# Side-chain replacements in a nanobody designed against bacterial peptidase M6

Target, bacterial peptidase M6 (possibly a single domain): MNFSNKKVVRTYASPHSKNAWGYIETIGWRKLGQLSTDGVTNMFIMLNAAKGSGKTVSGTIDASNQITLLYF

Starting nanobody (both chains are numbered sequentially, without an antibody numbering scheme): QVQLQESGGGLVQAGGSLRLSCAASGTLFGVLAKGWYRQAPGKEREFVATIFDDGDTDYADSVKGRFTISRDNAKNTVYLQMNSLKPEDTAVYYCAVTDIDESDGDEPYEYWGQGTQVTVSS

Predicted starting complex, target first:
């Protein structure tokens, strides 16, 4: 599923590896895709940068309901 | 461990109003969202509204201006005030709560109620 121009409303992380999530406007909570640890970190940084600057995000959610592509 | 019970559904004429309630029982560790979803026969379940712990809200475009989500923190209860109801709002309405699952790596987990029927006649 592709999504476009959605606000990042909340973010969540714990000290567990790769445990990073975003609440995407009208979509809900989604975990960041688990391909690599630095990939999760890169996407989490982008989520928080967009949230803090008031920018919307676009990207892709896979069949496992994880965010696999993110841009703003 | 967490149980959600919806109430307030029923049959109503188009243009009418209903108020849904969802009471949560059990132990919650860290609630990340409370919300409402709905499912009409033969359709996928769709998002309706979310409320966060600070009172911030998120609504589906199809219900903005007609539906209002609210909460009572002391009672662990979330409400959905539905005004200006249309036949298209006919669905089973489900309450959902996202809480941190301490036993599974602190991952968010979504609890669901059993649903309450809302029927809007023309």
């Amino acid at each position: 599923m592709n999504f476009s121009n959605k606000k990042v409303v909340r973010t969540y992380a714990s000290p567990h590896s790769k445990n990073a999530w975003g609440y995407i406007e009208t979509i809900g909570w989604r975990k960041l895709g688990q391909l690599s640890t630095d990939g999760v970190t890169n996407m989490f940084i982008m989520l928080n940068a967009a949230k803090g600057s008031g920018k919307t995000v676009s990207g892709t959610i896979d069949a496992s309901n994880q965010i696999t592509l993110l841009y703003f | 461990q967490v149980q959600l019970q919806e109430s307030g559904g029923g049959l109503v004429q188009a243009g009418g109003s209903l108020r849904l309630s969802c009471a949560a029982s059990g132990t919650l560790f860290g609630v990340l969202a409370k919300g409402w979803y709905r499912q009409a026969p033969g359709k996928e379940r769709e998002f309706v509204a979310t409320i966060f712990d600070d009172g911030d809200t998120d609504y589906a475009d199809s219900v903005k201006g007609r539906f209002t989500i609210s909460r009572d923190n002391a009672k662990n209860t979330v409400y959905l005030q539905m005004n200006s109801l249309k036949p298209e709002d006919t669905a089973v309405y489900y309450c959902a709560v996202t809480d941190i699952d301490e036993s599974d790596g602190d991952e968010p987990y979504e609890y669901w109620g059993q649903g309450t029927q809302v029927t809007v006649s023309s």

None of these nanobodies was made or assayed, and all structures and effects on binding are computed predictions.

Trial 1. D56I+P108D was predicted to impair binding severely relative to the starting design, which remained the current lead. In CDR2, D56 had formed a salt bridge with target R10, while P108 in CDR3 had rested against target Y12 and W21. The variant could not be placed reliably. Removing a charge partner and introducing a carboxylate beside aromatic rings were both plausible causes.

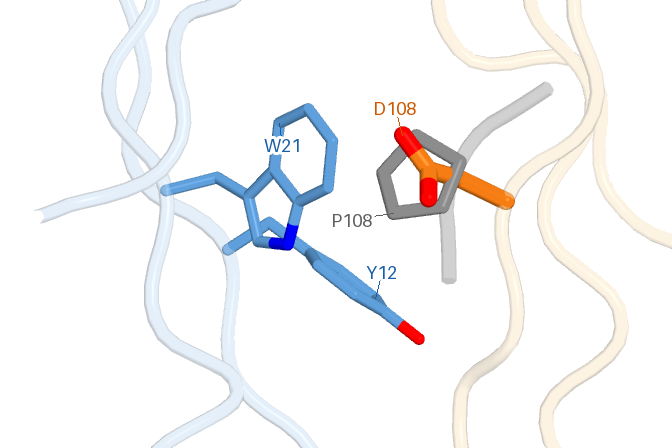
P108D beside target Y12 and W21, with the variant overlaid on the earlier pose and the old side chain in gray, the new one in orange and target residues in blue. These views use one predicted model apiece and draw its polar contacts as dashes; the text goes by what most predictions agree on, which may be fewer bonds.

Trial 2. L32V+D56V came out far behind the current lead in the prediction. L32, in CDR1, had lain against target Y12 and W29, which the shorter valine may have struggled to reach. Valine at 56 could not pair with the charge of target R10. No dependable binding mode emerged to distinguish these explanations.

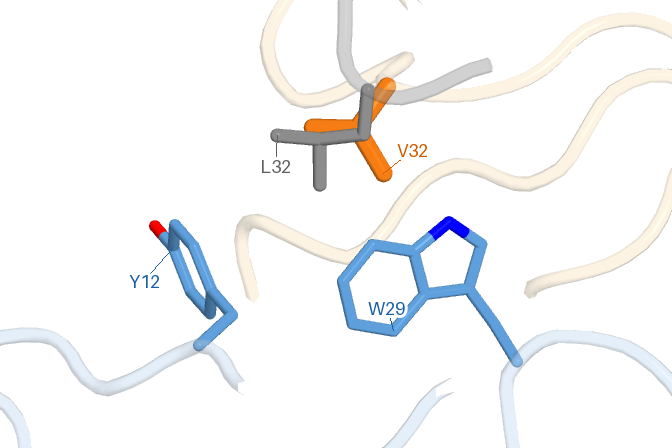
L32V with target Y12 and W29.

Trial 3. F29S+D56V was expected to reduce affinity sharply, and its position on the target was uncertain. The nanobody's F29, in CDR1, had made no persistent contact with the target, although it may have supported its own loop. The recurring feature of the trials so far was a hydrophobic residue at 56, which suggested that the acid facing target R10 mattered.

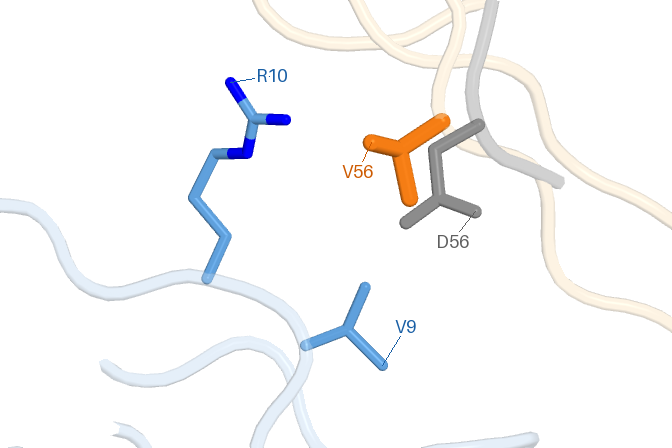
D56V with target V9 and R10.

Trial 4. A33S+D106Y was predicted to improve binding, and the variant became the current lead. In CDR1, A33 had only grazed target W29, whereas serine added a hydroxyl that hydrogen-bonded to it. In CDR3, tyrosine at 106 preserved the aspartate's backbone hydrogen bonds to target Y12 and N19 and its contact with H16. The serine bond was the most visible explanation, but the replacements were not assessed separately.

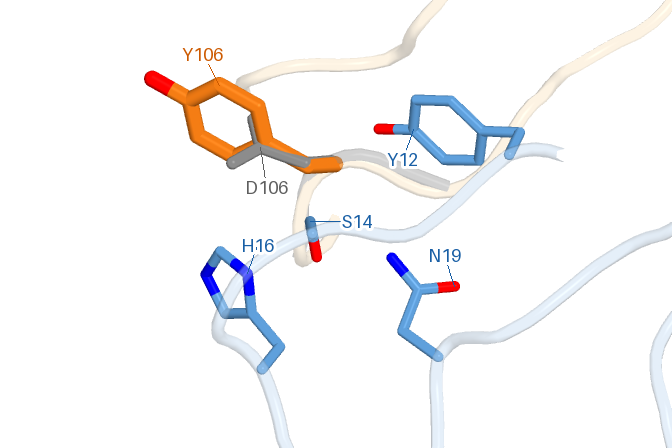
D106Y with target Y12, S14, H16 and N19.

Trial 5. With D58N+P108M, the nanobody was predicted to bind much more weakly than the current lead. D58, in CDR2, had hydrogen-bonded to target Y23 and the backbone of T26, fitting against both residues and E25. Asparagine removed the like-charge pairing with E25, but retained only a glancing contact with that residue. Methionine at 108 kept target Y12 and W21 and reached W29, while nanobody Y106 gained contact with target S14 and E107 lost contact with target W21. The lost bonds at 58 seemed the likelier cause.

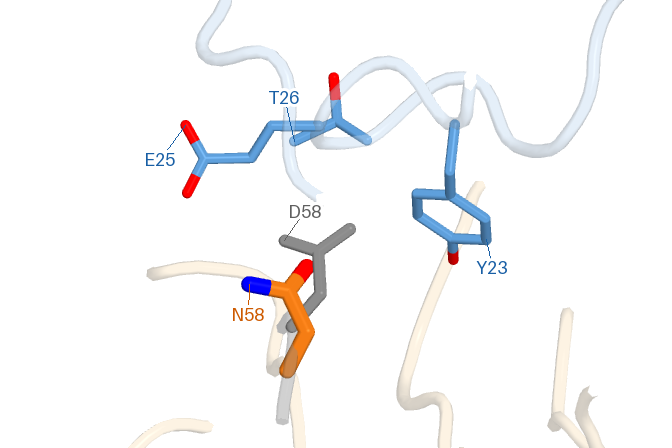
D58N with target Y23, E25 and T26.

Trial 6. L32Q+D58E was expected to reduce affinity greatly, and no reliable complex was obtained. Glutamine put a polar amide where leucine had met the rings of target Y12 and W29. Glutamate kept the charge at 58, but its extra methylene may have displaced the carboxylate from target Y23 and T26.

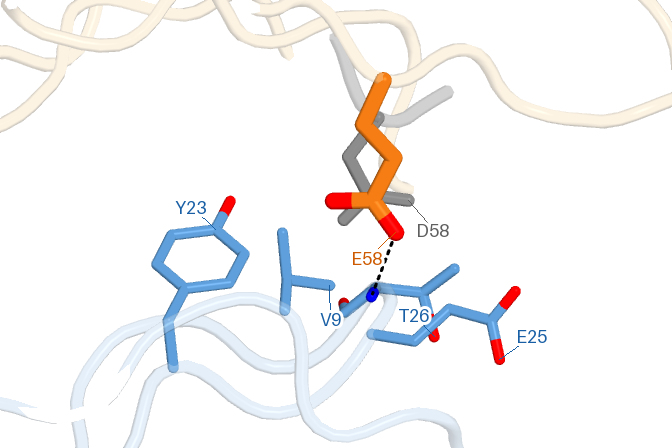
D58E with target V9, Y23, E25 and T26.

Trial 7. The prediction put F52I+D58F far behind the current lead. F52, in CDR2, had covered target V9, R10 and Y23, and isoleucine kept only V9 and R10. Phenylalanine at 58 lost the aspartate's hydrogen bonds and lay against target V9 instead. The loop's contacts with target R10 also shifted: nanobody D53 formed a salt bridge, D56 lost its own, and D54 pressed against the arginine. Both replaced positions had let go of target Y23, a probable source of the penalty.

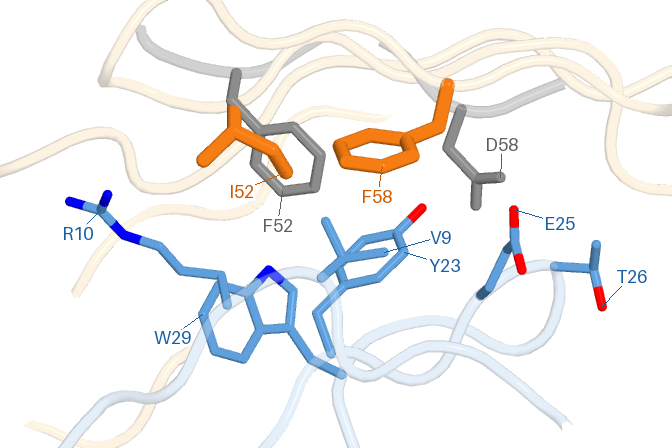
F52I+D58F with target V9, R10, Y23, E25, T26 and W29.

Trial 8. S33W+E107L was predicted to impair binding heavily, leaving the arrangement of the complex unresolved. Tryptophan replaced the small serine that had hydrogen-bonded to target W29 and may have been too bulky for the site. In CDR3, E107 had touched target W21 and formed a salt bridge with K31. Leucine might suit the ring, but could not supply the charge.

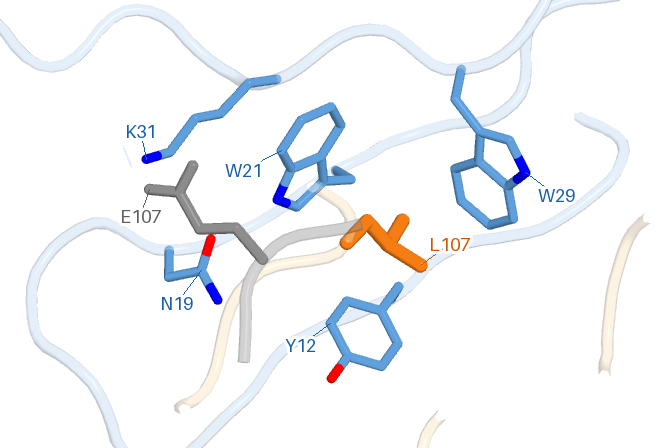
E107L with target Y12, N19, W21, W29 and K31.

Trial 9. For S33F+Y59P, the expected result was a large reduction in affinity, again without a credible pose. Phenylalanine at 33 had no hydroxyl to offer target W29 and, like tryptophan, needed much more room than serine. Y59, in CDR2, had only brushed target T26, but proline there could have distorted the backbone next to nanobody D58.

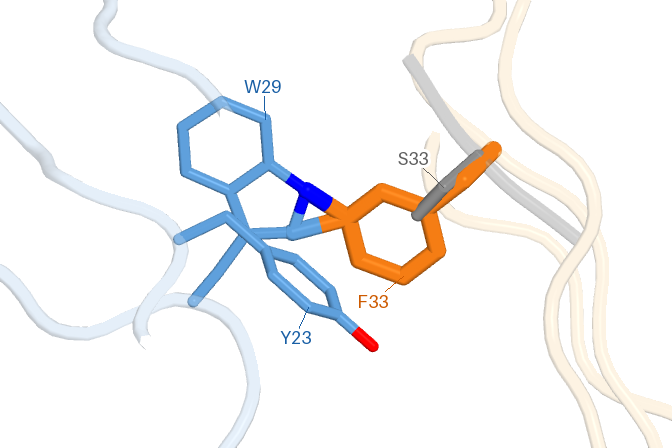
S33F with target Y23 and W29.

Trial 10. D58V+P108Y was predicted to bind far more weakly than the current lead. The valine side chain could not reproduce the aspartate's hydrogen bonds to target Y23 and T26, and tyrosine at 108 may have crowded target Y12 and W21. Both explanations remained tentative because the model found no convincing placement.

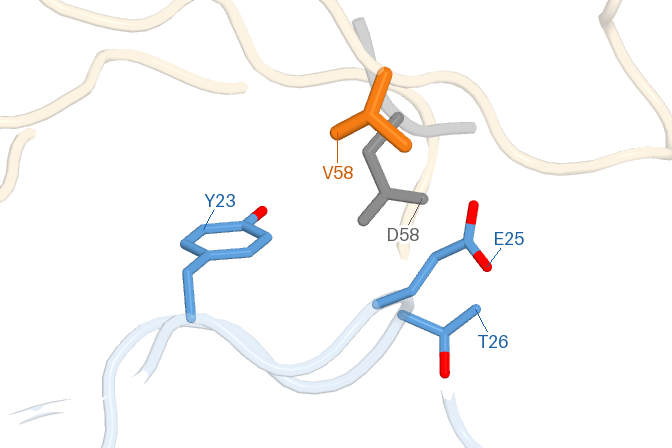
D58V with target Y23, E25 and T26.

Trial 11. D58N+T98R came out far behind in the prediction. In CDR3, arginine at 98 maintained the contact that threonine had made with target W29, though with added bulk and charge. Asparagine at 58 merely skimmed target Y23, E25 and T26. As in trial 5, it lost the hydrogen bonds, suggesting that the carboxylate was needed despite the neighboring target E25.

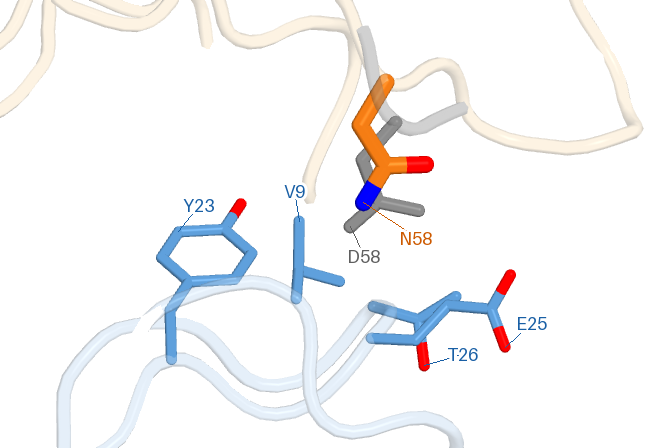
D58N with target V9, Y23, E25 and T26.

Trial 12. A steep reduction in affinity was expected for F52V+D58Y, which could not be positioned with confidence. Valine offered much less surface than the phenylalanine that had spanned target V9, R10 and Y23. Tyrosine could form hydrogen bonds, but its hydroxyl probably extended beyond the partners of the compact aspartate, target Y23 and T26.

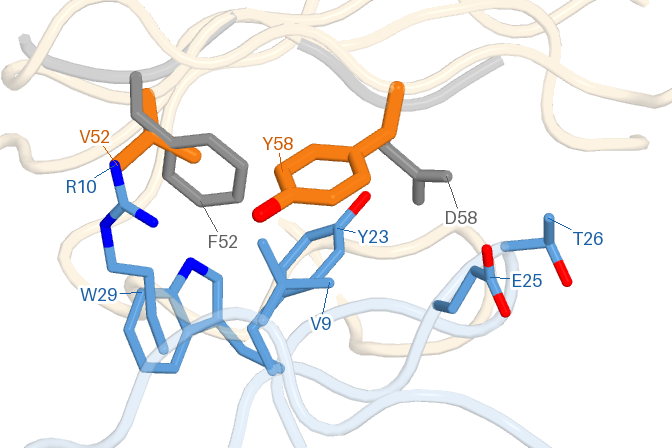
F52V+D58Y overlaid on the earlier pose, with target V9, R10, Y23, E25, T26 and W29.

Trial 13. D56E+Y106G was predicted to leave binding essentially unchanged, and the current lead was retained. Glutamate at 56 preserved the salt bridge to target R10. Glycine at 106 gave up contact with target H16 but kept the backbone hydrogen bonds to Y12 and N19, although nanobody G105 lost its bond to target N19. Unless opposing effects cancelled, charge mattered more than length at 56, and the backbone more than the side chain at 106.

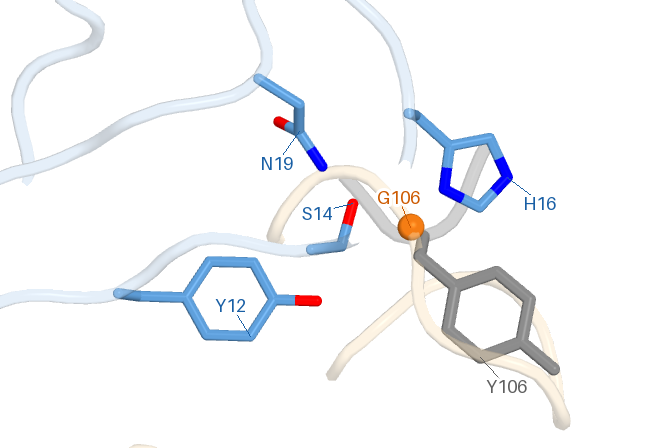
Y106G with target Y12, S14, H16 and N19.

Trial 14. D58K+G105L was predicted to impair binding drastically and yielded no trustworthy pose. Lysine might have complemented target E25, but it could not accept hydrogen bonds as aspartate could. G105, in CDR3, had bonded through its backbone to target N19, and leucine may have restricted the loop conformation that allowed this.

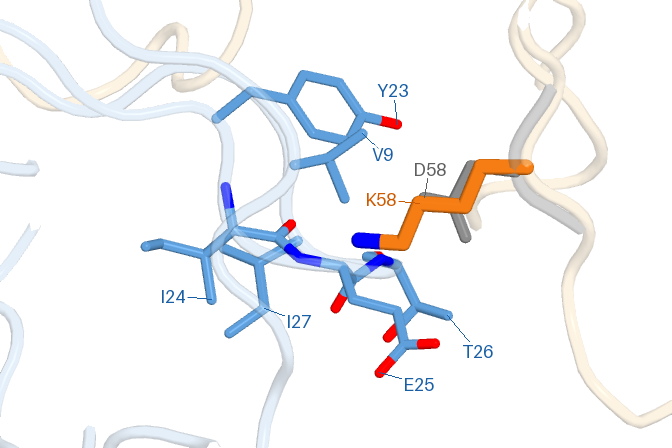
D58K overlaid on the earlier pose, with target V9, Y23, I24, E25, T26 and I27.

Trial 15. I100V+P108L was expected to enhance affinity, and both replacements joined S33 and Y106 in the current lead. Valine at 100, in CDR3, stayed against target Y12 as isoleucine had. Leucine at 108 kept proline's contacts with target Y12 and W21 and extended to W29, while nanobody E107 lost contact with target W21. Fuller hydrophobic coverage of these rings was the likely benefit. Methionine had reached the same rings in trial 5, where D58N may have masked any gain.

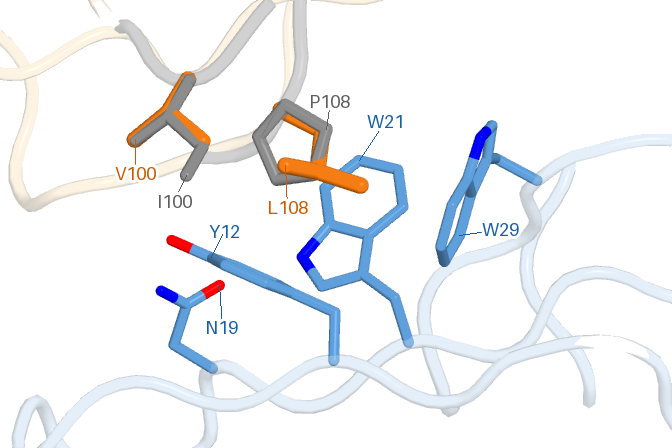
I100V+P108L with target Y12, N19, W21 and W29.

Trial 16. Y106D+L108P, which restored both starting residues, came out behind the current lead in the prediction. Aspartate at 106 kept the backbone bonds to target Y12 and N19 and the contacts with S14 and H16, and added a hydrogen bond to H16. Proline at 108 no longer reached target W29, and nanobody G105 lost its backbone bonds to target H16 and N19. This was consistent with a benefit from leucine, without isolating it.

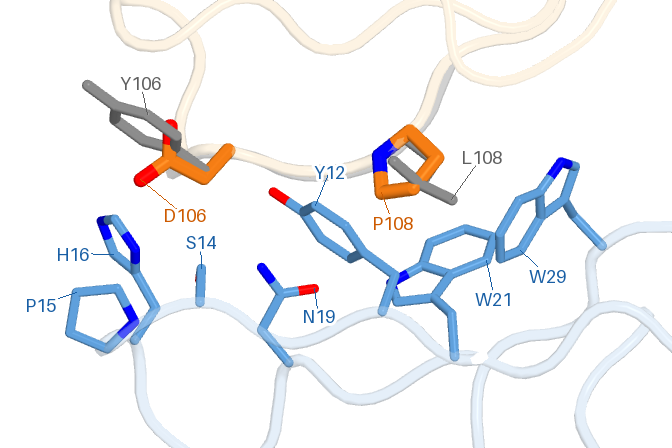
Y106D+L108P with target Y12, S14, P15, H16, N19, W21 and W29.

Trial 17. The T50S+L108W variant was predicted to bind much more weakly. In CDR2, serine at 50 preserved threonine's hydrogen bond and close contact with target Y23. Tryptophan at 108 still met target Y12, W21 and W29, but its neighbors' contacts changed. Nanobody G105 and Y106 lost their backbone bonds to target N19, E107 lost its salt bridge to target K31, and Y106 came against target P15. The large indole had probably pushed CDR3 out of place.

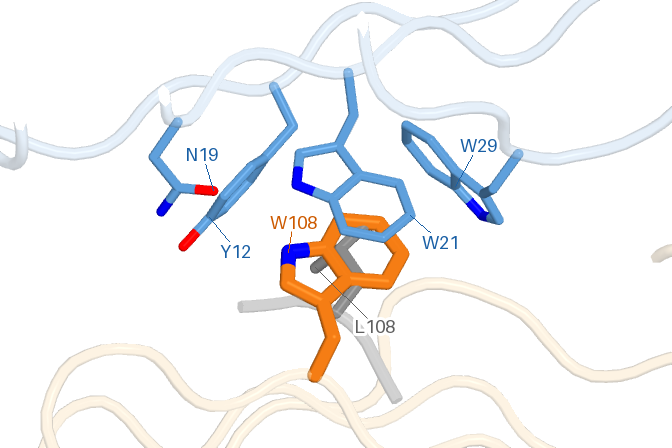
L108W with target Y12, N19, W21 and W29.

Trial 18. S33A+K34M was expected to reduce affinity substantially, so the current lead stood. Alanine at 33 lost the hydrogen bond to target W29 and made only slight contact with it. Neither lysine nor methionine at 34, in CDR1, engaged the target consistently. The missing hydroxyl fitted the direction of the change, but an indirect effect of K34M could not be excluded.

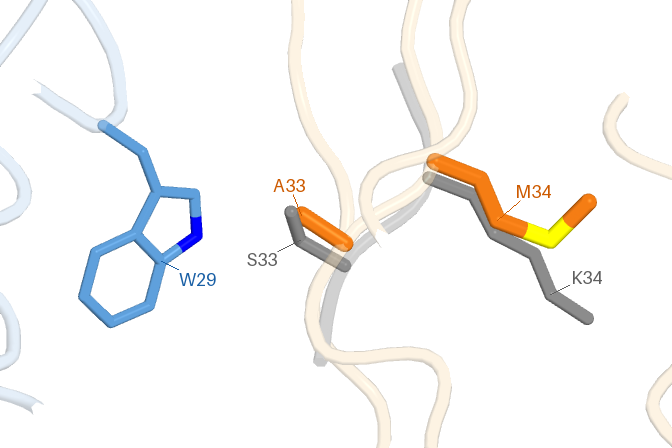
S33A+K34M with target W29.

The best design overall was that of trial 15, carrying A33S+I100V+D106Y+P108L. It had a confidently modelled interface and came out far ahead of the starting design in the prediction.

Final nanobody: QVQLQESGGGLVQAGGSLRLSCAASGTLFGVLSKGWYRQAPGKEREFVATIFDDGDTDYADSVKGRFTISRDNAKNTVYLQMNSLKPEDTAVYYCAVTDVDESDGYELYEYWGQGTQVTVSS

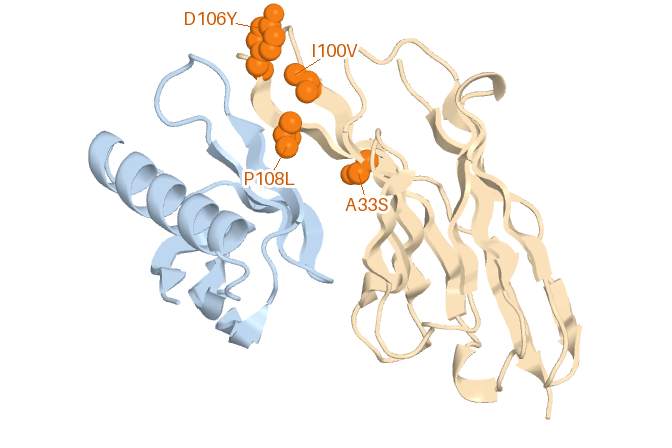
The final complex, with the target in pale blue, the nanobody in pale orange and the side chains that differ from the start as orange spheres.

Because replacements were always paired, preferences at single positions remained inferences. On the target's aromatic surface of Y12, W21 and W29, the predictions favored medium-sized aliphatic side chains: nanobody L32, V100 and L108. These were accompanied by T98 and by a small hydroxyl at 33 that could bond to target W29. Variants with bulky aromatics at 33 or 108 fared poorly.

Around target Y23 and T26, the predictions favored the ring of nanobody F52, a hydroxyl at 50 and, most consistently, aspartate at 58, with framework F47 resting against target T26. Every variant that replaced D58 fell far behind, so its proximity to target E25 appeared to be a cost worth accepting. Nanobody acids at 54 and 56 paired with target R10, and E107 with target K31. Glutamate seemed acceptable at 56, whereas hydrophobic residues did not.

In CDR3, the favored designs used the backbone of G105 and residue 106 to bond to target Y12, H16 and N19, with some latitude in the side chain at 106. Overall, the predictions favored covering the target's aromatic rings without crowding this loop, and avoiding any loss of the acids at 56 and 58.